Q: The target is the bacterial flagellar secretion chaperone FliS: MATDTRARQYNHTSVHTADRGKLLLMVYDVAIGSLLDAQKSMNDKDFQQKGQHMDRALRAIAELRKSLDMEKGQEIARSLERLYEFMMHRMTEANFNNQADHLDVVVNILQDLRETWGQVVQQHASESPEQTAVAAPRAGFLA

The starting minibinder is: MSEEEKESIKEEIKALFETLKKLNEAFDSGEAASDDQAEKLAKVLKPFIRLLVKLADDDEELANILVEVLGFDPFKLFRFLKRIS

Predicted structure:
């Protein structure tokens, strides 16, 4: 397997949209889930777990920011960068002060963006008719 | 999608793009980022992306280019997900 030519299909195919979107959604889910877990840990005064969850959330959002192509993405990438930097700044303040409710704005924005990307991914992935049968009766239909 | 619907979508995209530029310029002018400004930016960005994607739906080449120009590097995302798993 020194040359796994099929393993990098996402580099070569017209289905790049679905694969890239799937990865993006997974990172968003890491960020959102980690923030919700951090809020719970703050409320439970479990500050060791809170620190672990916040670190994971910060890393996820930093990775989203680092993955931006500022040249190709232009105003969209610029806007996303500003949102991610706002999120990281707010998370740092909320983490330092253990203010779980101050993370709500970050969670809300991430959930809105996740919903938007999910619609994008679903639209292009559903160009495969077969997947309509599967799975997401109404949960993924028009989130 | 009809050509009339495409033109209507293009006009809406232009309006949202100008709003997005104003919001981005406010950040650049040194105004403090507030919750309200961040939420406004997200609320403008959301329909802007949806309409771009909708316009690209009739053109597979544009759809592929649009996703690429939205600027997410899948290698970095994949590597990150692998590290935290």
């Amino acid at each position: 397997m020194a040359t796994d030519t099929r393993a990098r299909q996402y580099n070569h195919t017209s289905v790049h949209t679905a694969d890239r979107g799937k990865l993006l959604l997974m990172v968003y889910d890491v960020a959102i889930g980690s923030l919700l877990d951090a809020q719970k840990s703050m409320n439970d005064k479990d500050f060791q777990q809170k620190g672990q969850h916040m670190d994971r959330a910060l890393r996820a959002i930093a990775e989203l920011r680092k993955s931006l192509d500022m040249e190709k993405g232009q105003e969209i990438a610029r806007s996303l960068e500003r949102l991610y930097e706002f999120m990281m700044h707010r998370m740092t303040e909320a983490n330092f002060n253990n203010q779980a409710d101050h993370l709500d704005v970050v969670v809300n924005i991430l959930q809105d963006l996740r919903e938007t990307w999910g619609q994008v991914v679903q639209q292009h992935a559903s160009e495969s008719p077969e997947q309509t049968a599967v799975a997401a009766p109404r949960a993924g239909f028009l989130a | 999608m009809s050509e009339e619907e495409k033109e209507s979508i293009k006009e809406e995209i232009k309006a949202l793009f100008e709003t997005l530029k104003k919001l981005n310029e406010a950040f650049d002018s040194g105004e403090a980022a507030s919750d309200d400004q961040a939420e406004k930016l997200a609320k403008v960005l959301k329909p802007f992306i949806r309409l771009l994607v909708k316009l690209a739906d009739d053109d597979e080449e544009l759809a592929n280019i649009l996703v690429e120009v939205l600027g997410f590097d899948p290698f970095k995302l994949f590597r990150f997900l692998k590290r935290i798993s």

A: All structures and binding effects here are computed rather than measured.

Q: Is the binder worse after Lys21Gln/Asp28Tyr/Phe80Tyr than at the start?

A: No, it is predicted to bind about the same. Gln21 still lies against target Glu75, and Tyr28 trades a salt bridge with target Arg82 for packing. Tyr80 keeps target Val27, Ala60 and Glu63 but loses Val30 and Arg59. The starting design remains the current lead.

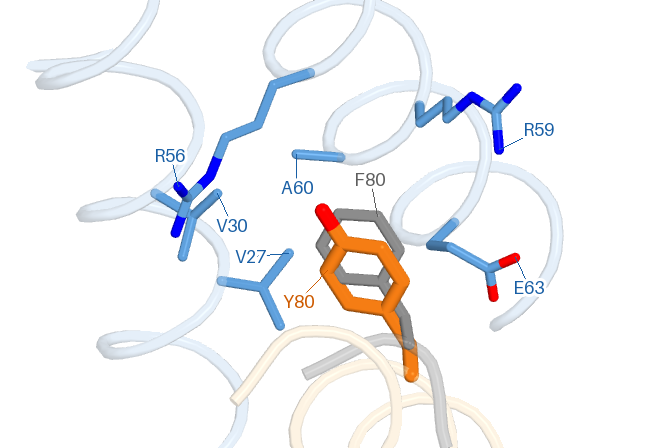
Phe80Tyr, with the old side chain gray, the new one orange, and target residues including Val27, Ala60 and Glu63 blue. Each close-up shows one of several predicted models, with close polar atoms joined by dashes; the discussion ignores those that don't recur across predictions.

Q: Would Leu45Arg/Leu70Met disrupt binding?

A: Yes, predicted binding is severely disrupted, so both are discarded. Leu45 packs against target Ile76, Ser79 and Leu80, and Leu70 against target Ile76 and Trp117. The variant cannot be placed reliably. Burying arginine's charge may be the problem, but the two effects cannot be separated.

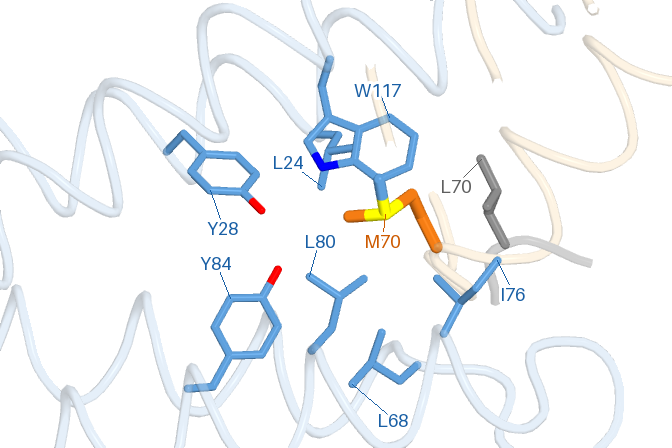
Leu70Met near target Leu24, Ile76 and Trp117.

Q: Does Phe27Met/Phe72Gly strengthen binding?

A: Yes, it strengthens predicted binding and becomes the current lead. Met27 keeps the packing against target Arg82 and adds a hydrogen bond from its backbone. Position 72 gives up aromatic contacts with target Leu24, Leu68, Tyr84 and Trp117 for a backbone hydrogen bond with Ser67, and the binder shifts. Glycine may let the loop settle differently, though neither substitution is tested alone.

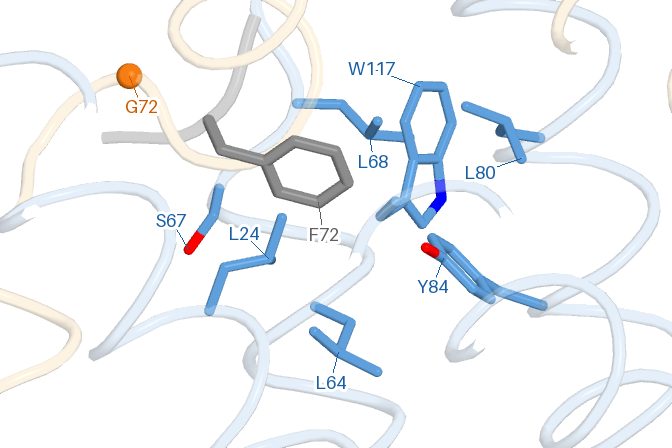
Phe72Gly near target Ser67, Leu68, Tyr84 and Trp117.

Q: Tell me whether the Val53Ala variant gains or loses affinity.

A: Neither; predicted affinity is essentially unchanged, and valine stays. Valine touches target Gln119 and Val120, while alanine reaches only Val120, so the extra contact seems dispensable.

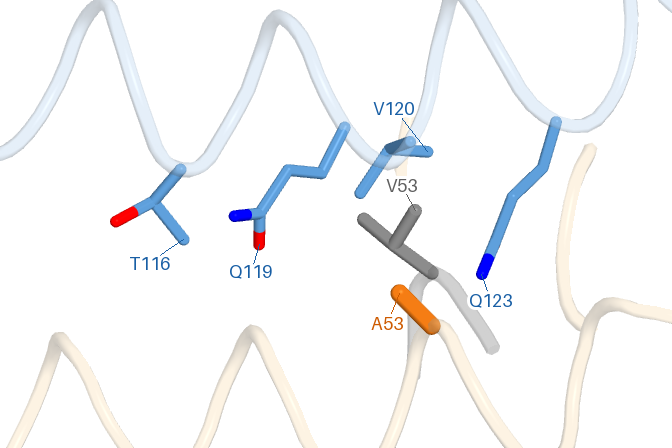
Val53Ala near target Gln119 and Val120.

Q: Is the binder worse after Leu66Met than the current lead?

A: No, it is expected to bind about the same. Leucine only grazes target Val120, whereas methionine rests against both Val120 and Trp117. The added packing brings no evident benefit, so leucine stays.

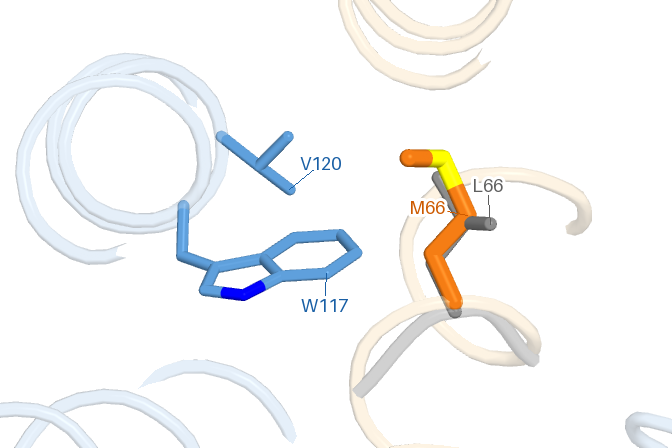
Leu66Met near target Trp117 and Val120.

Q: Would Gly71Ala disrupt binding?

A: No, it enhances predicted binding and joins the current lead. This loop glycine merely brushes target Arg20 and Ser67. Alanine packs against Arg20 and hydrogen-bonds to it through its own backbone. The methyl group may fill a small gap and steady the loop.

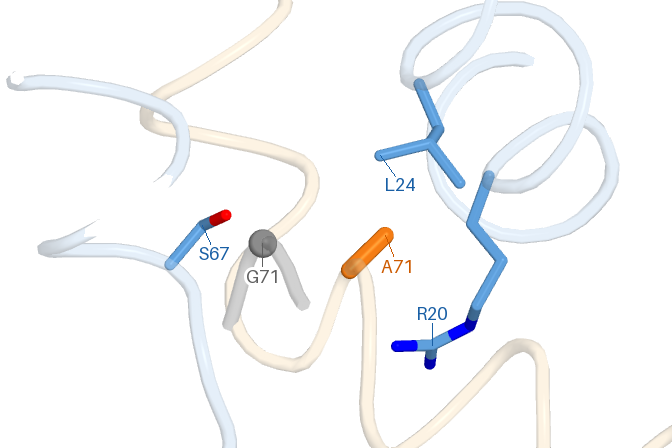
Gly71Ala near target Arg20, Leu24 and Ser67.

Q: Does Leu52Val strengthen binding?

A: No, modelled binding gets weaker, so leucine stays. In helix 2 it lightly touches target Ile76, while valine has no lasting contact. The salt bridge from binder Asp28 to target Arg82 also disappears. Local contacts explain little; perhaps the shorter, branched valine supports the helix less well.

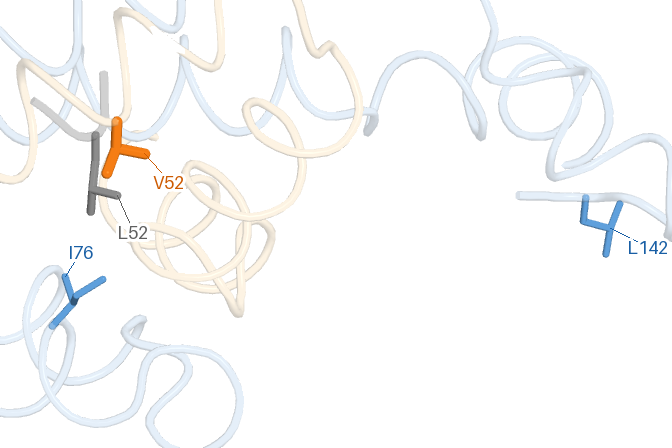
Leu52Val near target Ile76 and Leu142.

Q: Tell me whether Lys76Arg gains or loses affinity.

A: It gains predicted affinity and is carried forward. Lysine in helix 4 hardly reaches target Glu63 and Lys66. Arginine packs against both and Ser67, forming a salt bridge with Glu63 that apparently outweighs the nearby positive charge of Lys66.

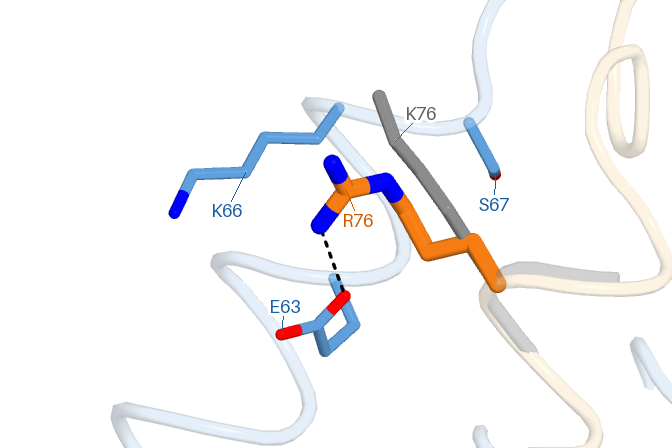
Lys76Arg near target Glu63, Lys66 and Ser67.

Q: Is the binder worse after Met27Phe/Arg76Glu/Leu81Met?

A: Yes, it is predicted to bind worse, and the current lead stands. Phe27 still meets target Arg82, and Met81 adds target Val30 to Met26 and Val27. Glu76 replaces the salt bridge to target Glu63 with a pairing of like charges, the likeliest cause, though it is not isolated.

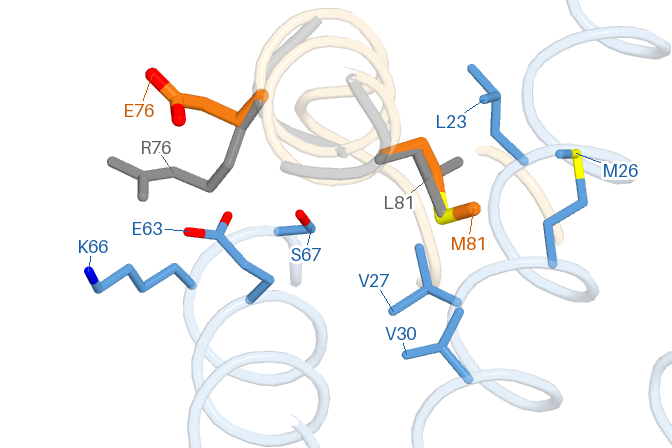
Leu81Met and Arg76Glu near target Met26, Val27, Glu63 and Lys66.

Q: Would Val69Asp disrupt binding?

A: Yes, predicted binding falls sharply, so valine stays. In helix 3 it packs against target Lys72 and Gly73 and shares a backbone hydrogen bond with target Asp69. Aspartate keeps the packing but loses that bond and sits near the target aspartate's like charge. This close fit probably tolerates charge poorly.

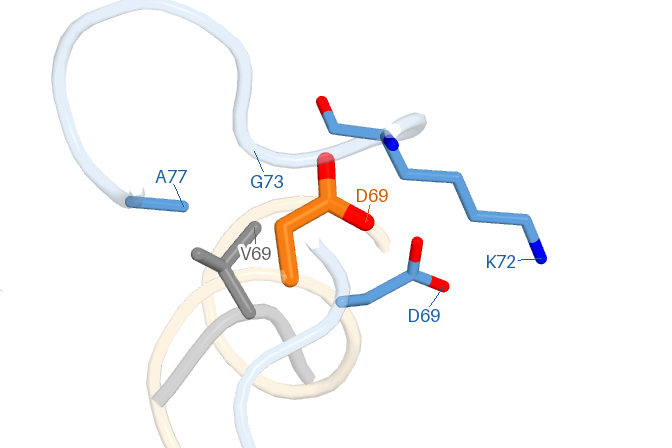
Binder Val69Asp near target Asp69, Lys72 and Gly73.

Q: Does Glu39Gln/Ala42Leu/Val67Ile strengthen binding?

A: Yes, it strengthens computed binding, and all three enter the current lead. Position 39 loses a faint contact with target Arg90. Where Ala42 scarcely reaches target Leu83, leucine packs against both Leu83 and Ile109. Ile67 keeps target Arg20 and exchanges Thr17 for Val120. Fuller hydrophobic packing plausibly helps, but no single substitution can be credited.

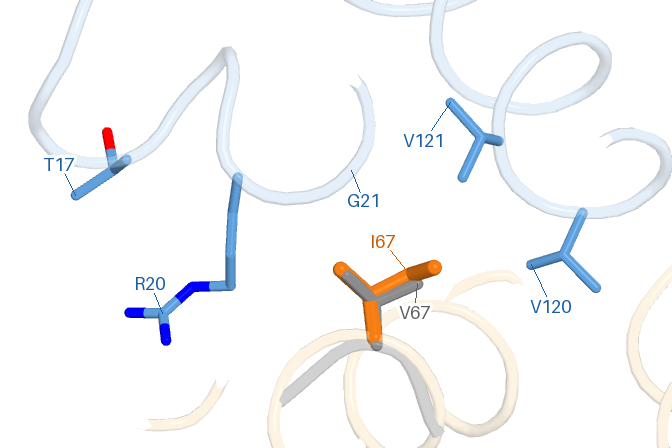
Val67Ile near target Thr17, Arg20 and Val120.

Q: Tell me whether Leu20Asn gains or loses affinity.

A: It loses a great deal of predicted affinity and is dropped. Leucine in helix 1 only skims target Ser79, while asparagine hydrogen-bonds to Ser79 and the target's Glu75 backbone. These contacts do not explain the loss; leucine may be needed for the binder's own hydrophobic core.

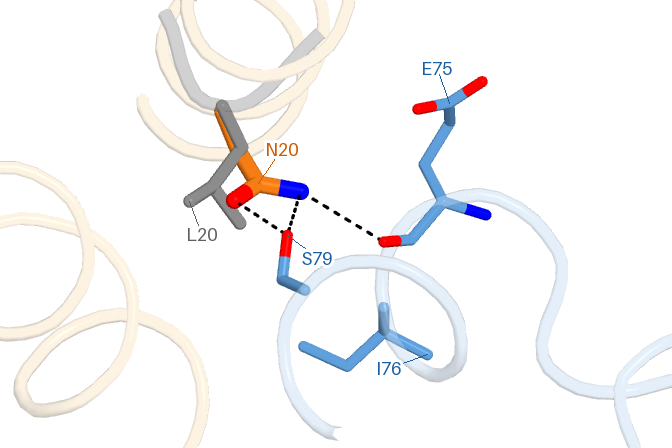
Leu20Asn near target Glu75, Ile76 and Ser79.

Q: Is the binder worse after Val69Lys?

A: Yes, it is predicted to bind far worse, so valine stays. Lysine hydrogen-bonds to the target's Lys72 backbone and touches Gly73 and Ile76, but the backbone bond with target Asp69 is lost again, along with binder Asp28's salt bridges. Both charges fare badly, suggesting that the site needs a compact nonpolar residue.

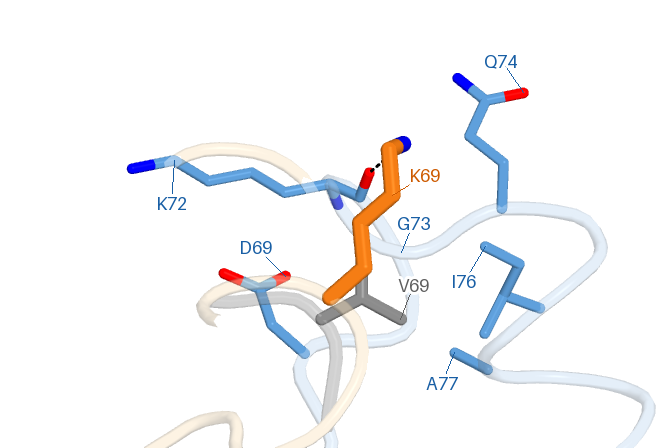
Binder Val69Lys near target Asp69, Lys72, Gly73 and Ile76.

Q: Would Asn24Lys/Leu77Ile disrupt binding?

A: Yes, modelled binding is greatly weakened, and neither is kept. Asn24 hydrogen-bonds to target Glu75, Ser79 and Arg82; lysine loses that network and brings positive charge near target Arg78. Ile77 retains target Leu23 and Ser67 but loses Val27 and Glu63. Either substitution could be responsible.

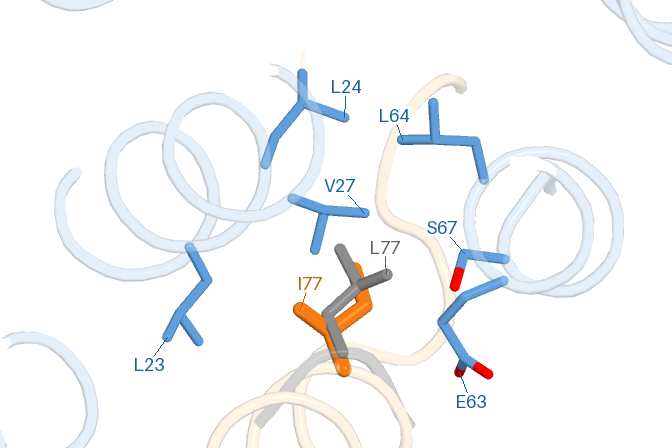
Leu77Ile near target Leu23, Val27, Glu63 and Ser67.

Q: Does Ala63Leu/Phe78Arg/Lys82Glu strengthen binding?

A: No, predicted binding stays about the same, and the current lead holds. Leu63 adds target Gln123 to His124. Arg78 keeps target Leu23 and hydrogen-bonds to the backbones of Val15 and Ala18. Binder position 82 newly reaches target His12 and Val15. More contacts need not make a better design.

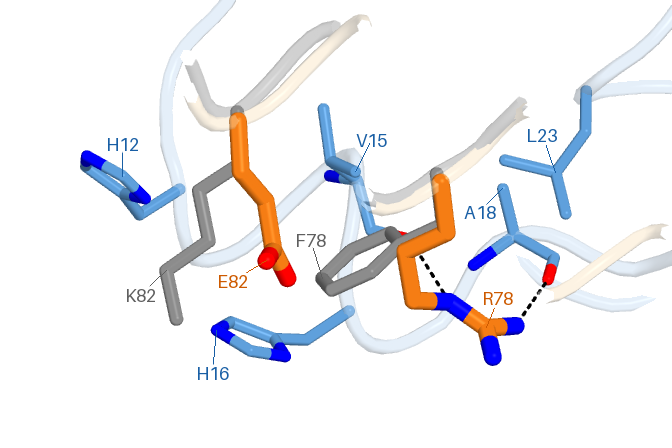
Phe78Arg and Lys82Glu near target His12, Val15, Ala18 and Leu23.

Q: Tell me whether Asp35Trp gains or loses affinity.

A: Neither; predicted affinity is about the same, so aspartate stays. In helix 2, both side chains lie against target Phe86. Tryptophan swaps the salt bridge with target Arg90 for packing against Val105, possibly an even trade.

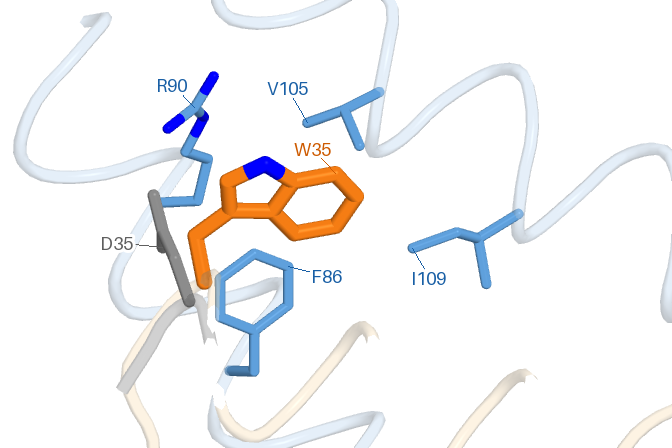
Asp35Trp near target Phe86, Arg90 and Val105.

Q: Which design is best overall?

A: The one carrying Phe27Met/Glu39Gln/Ala42Leu/Val67Ile/Gly71Ala/Phe72Gly/Lys76Arg. It is predicted to bind far better than the start, with a confidently modelled interface.

Its sequence is: MSEEEKESIKEEIKALFETLKKLNEAMDSGEAASDDQAQKLLKVLKPFIRLLVKLADDDEELANILIEVLAGDPFRLFRFLKRIS

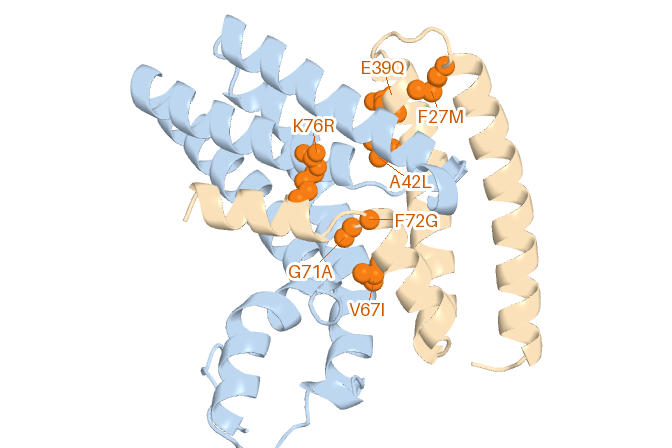
The final complex, with the target pale blue, the binder pale orange, and side chains that differ from the start as orange spheres.

Q: What does this target want from a binder?

A: The predictions favor broad hydrophobic packing with well-placed polar contacts. Binder Leu42, Leu45, Phe48 and Ile49 cover target Ile76, Leu80, Leu83, Ile109 and Trp117, while binder Leu77, Phe80 and Leu81 cover target Leu23, Val27 and Val30. Between them, the favored binder residues are compact, nonpolar Val69 and small Ala71 and Gly72, whose backbones hydrogen-bond to the target. Position 76 prefers arginine, facing target Glu63, and binder Asn24 supplies neutral hydrogen bonds to target Glu75, Ser79 and Arg82. The evidence at positions 24, 42, 45, 72 and 77 comes only from combined substitutions.

The predictions argue against either charge at binder position 69, asparagine at 20 and valine at 52, where leucines matter despite scant target contact. Less certainly, they also argue against a negative charge at 76 and a positive one at 24 or 45.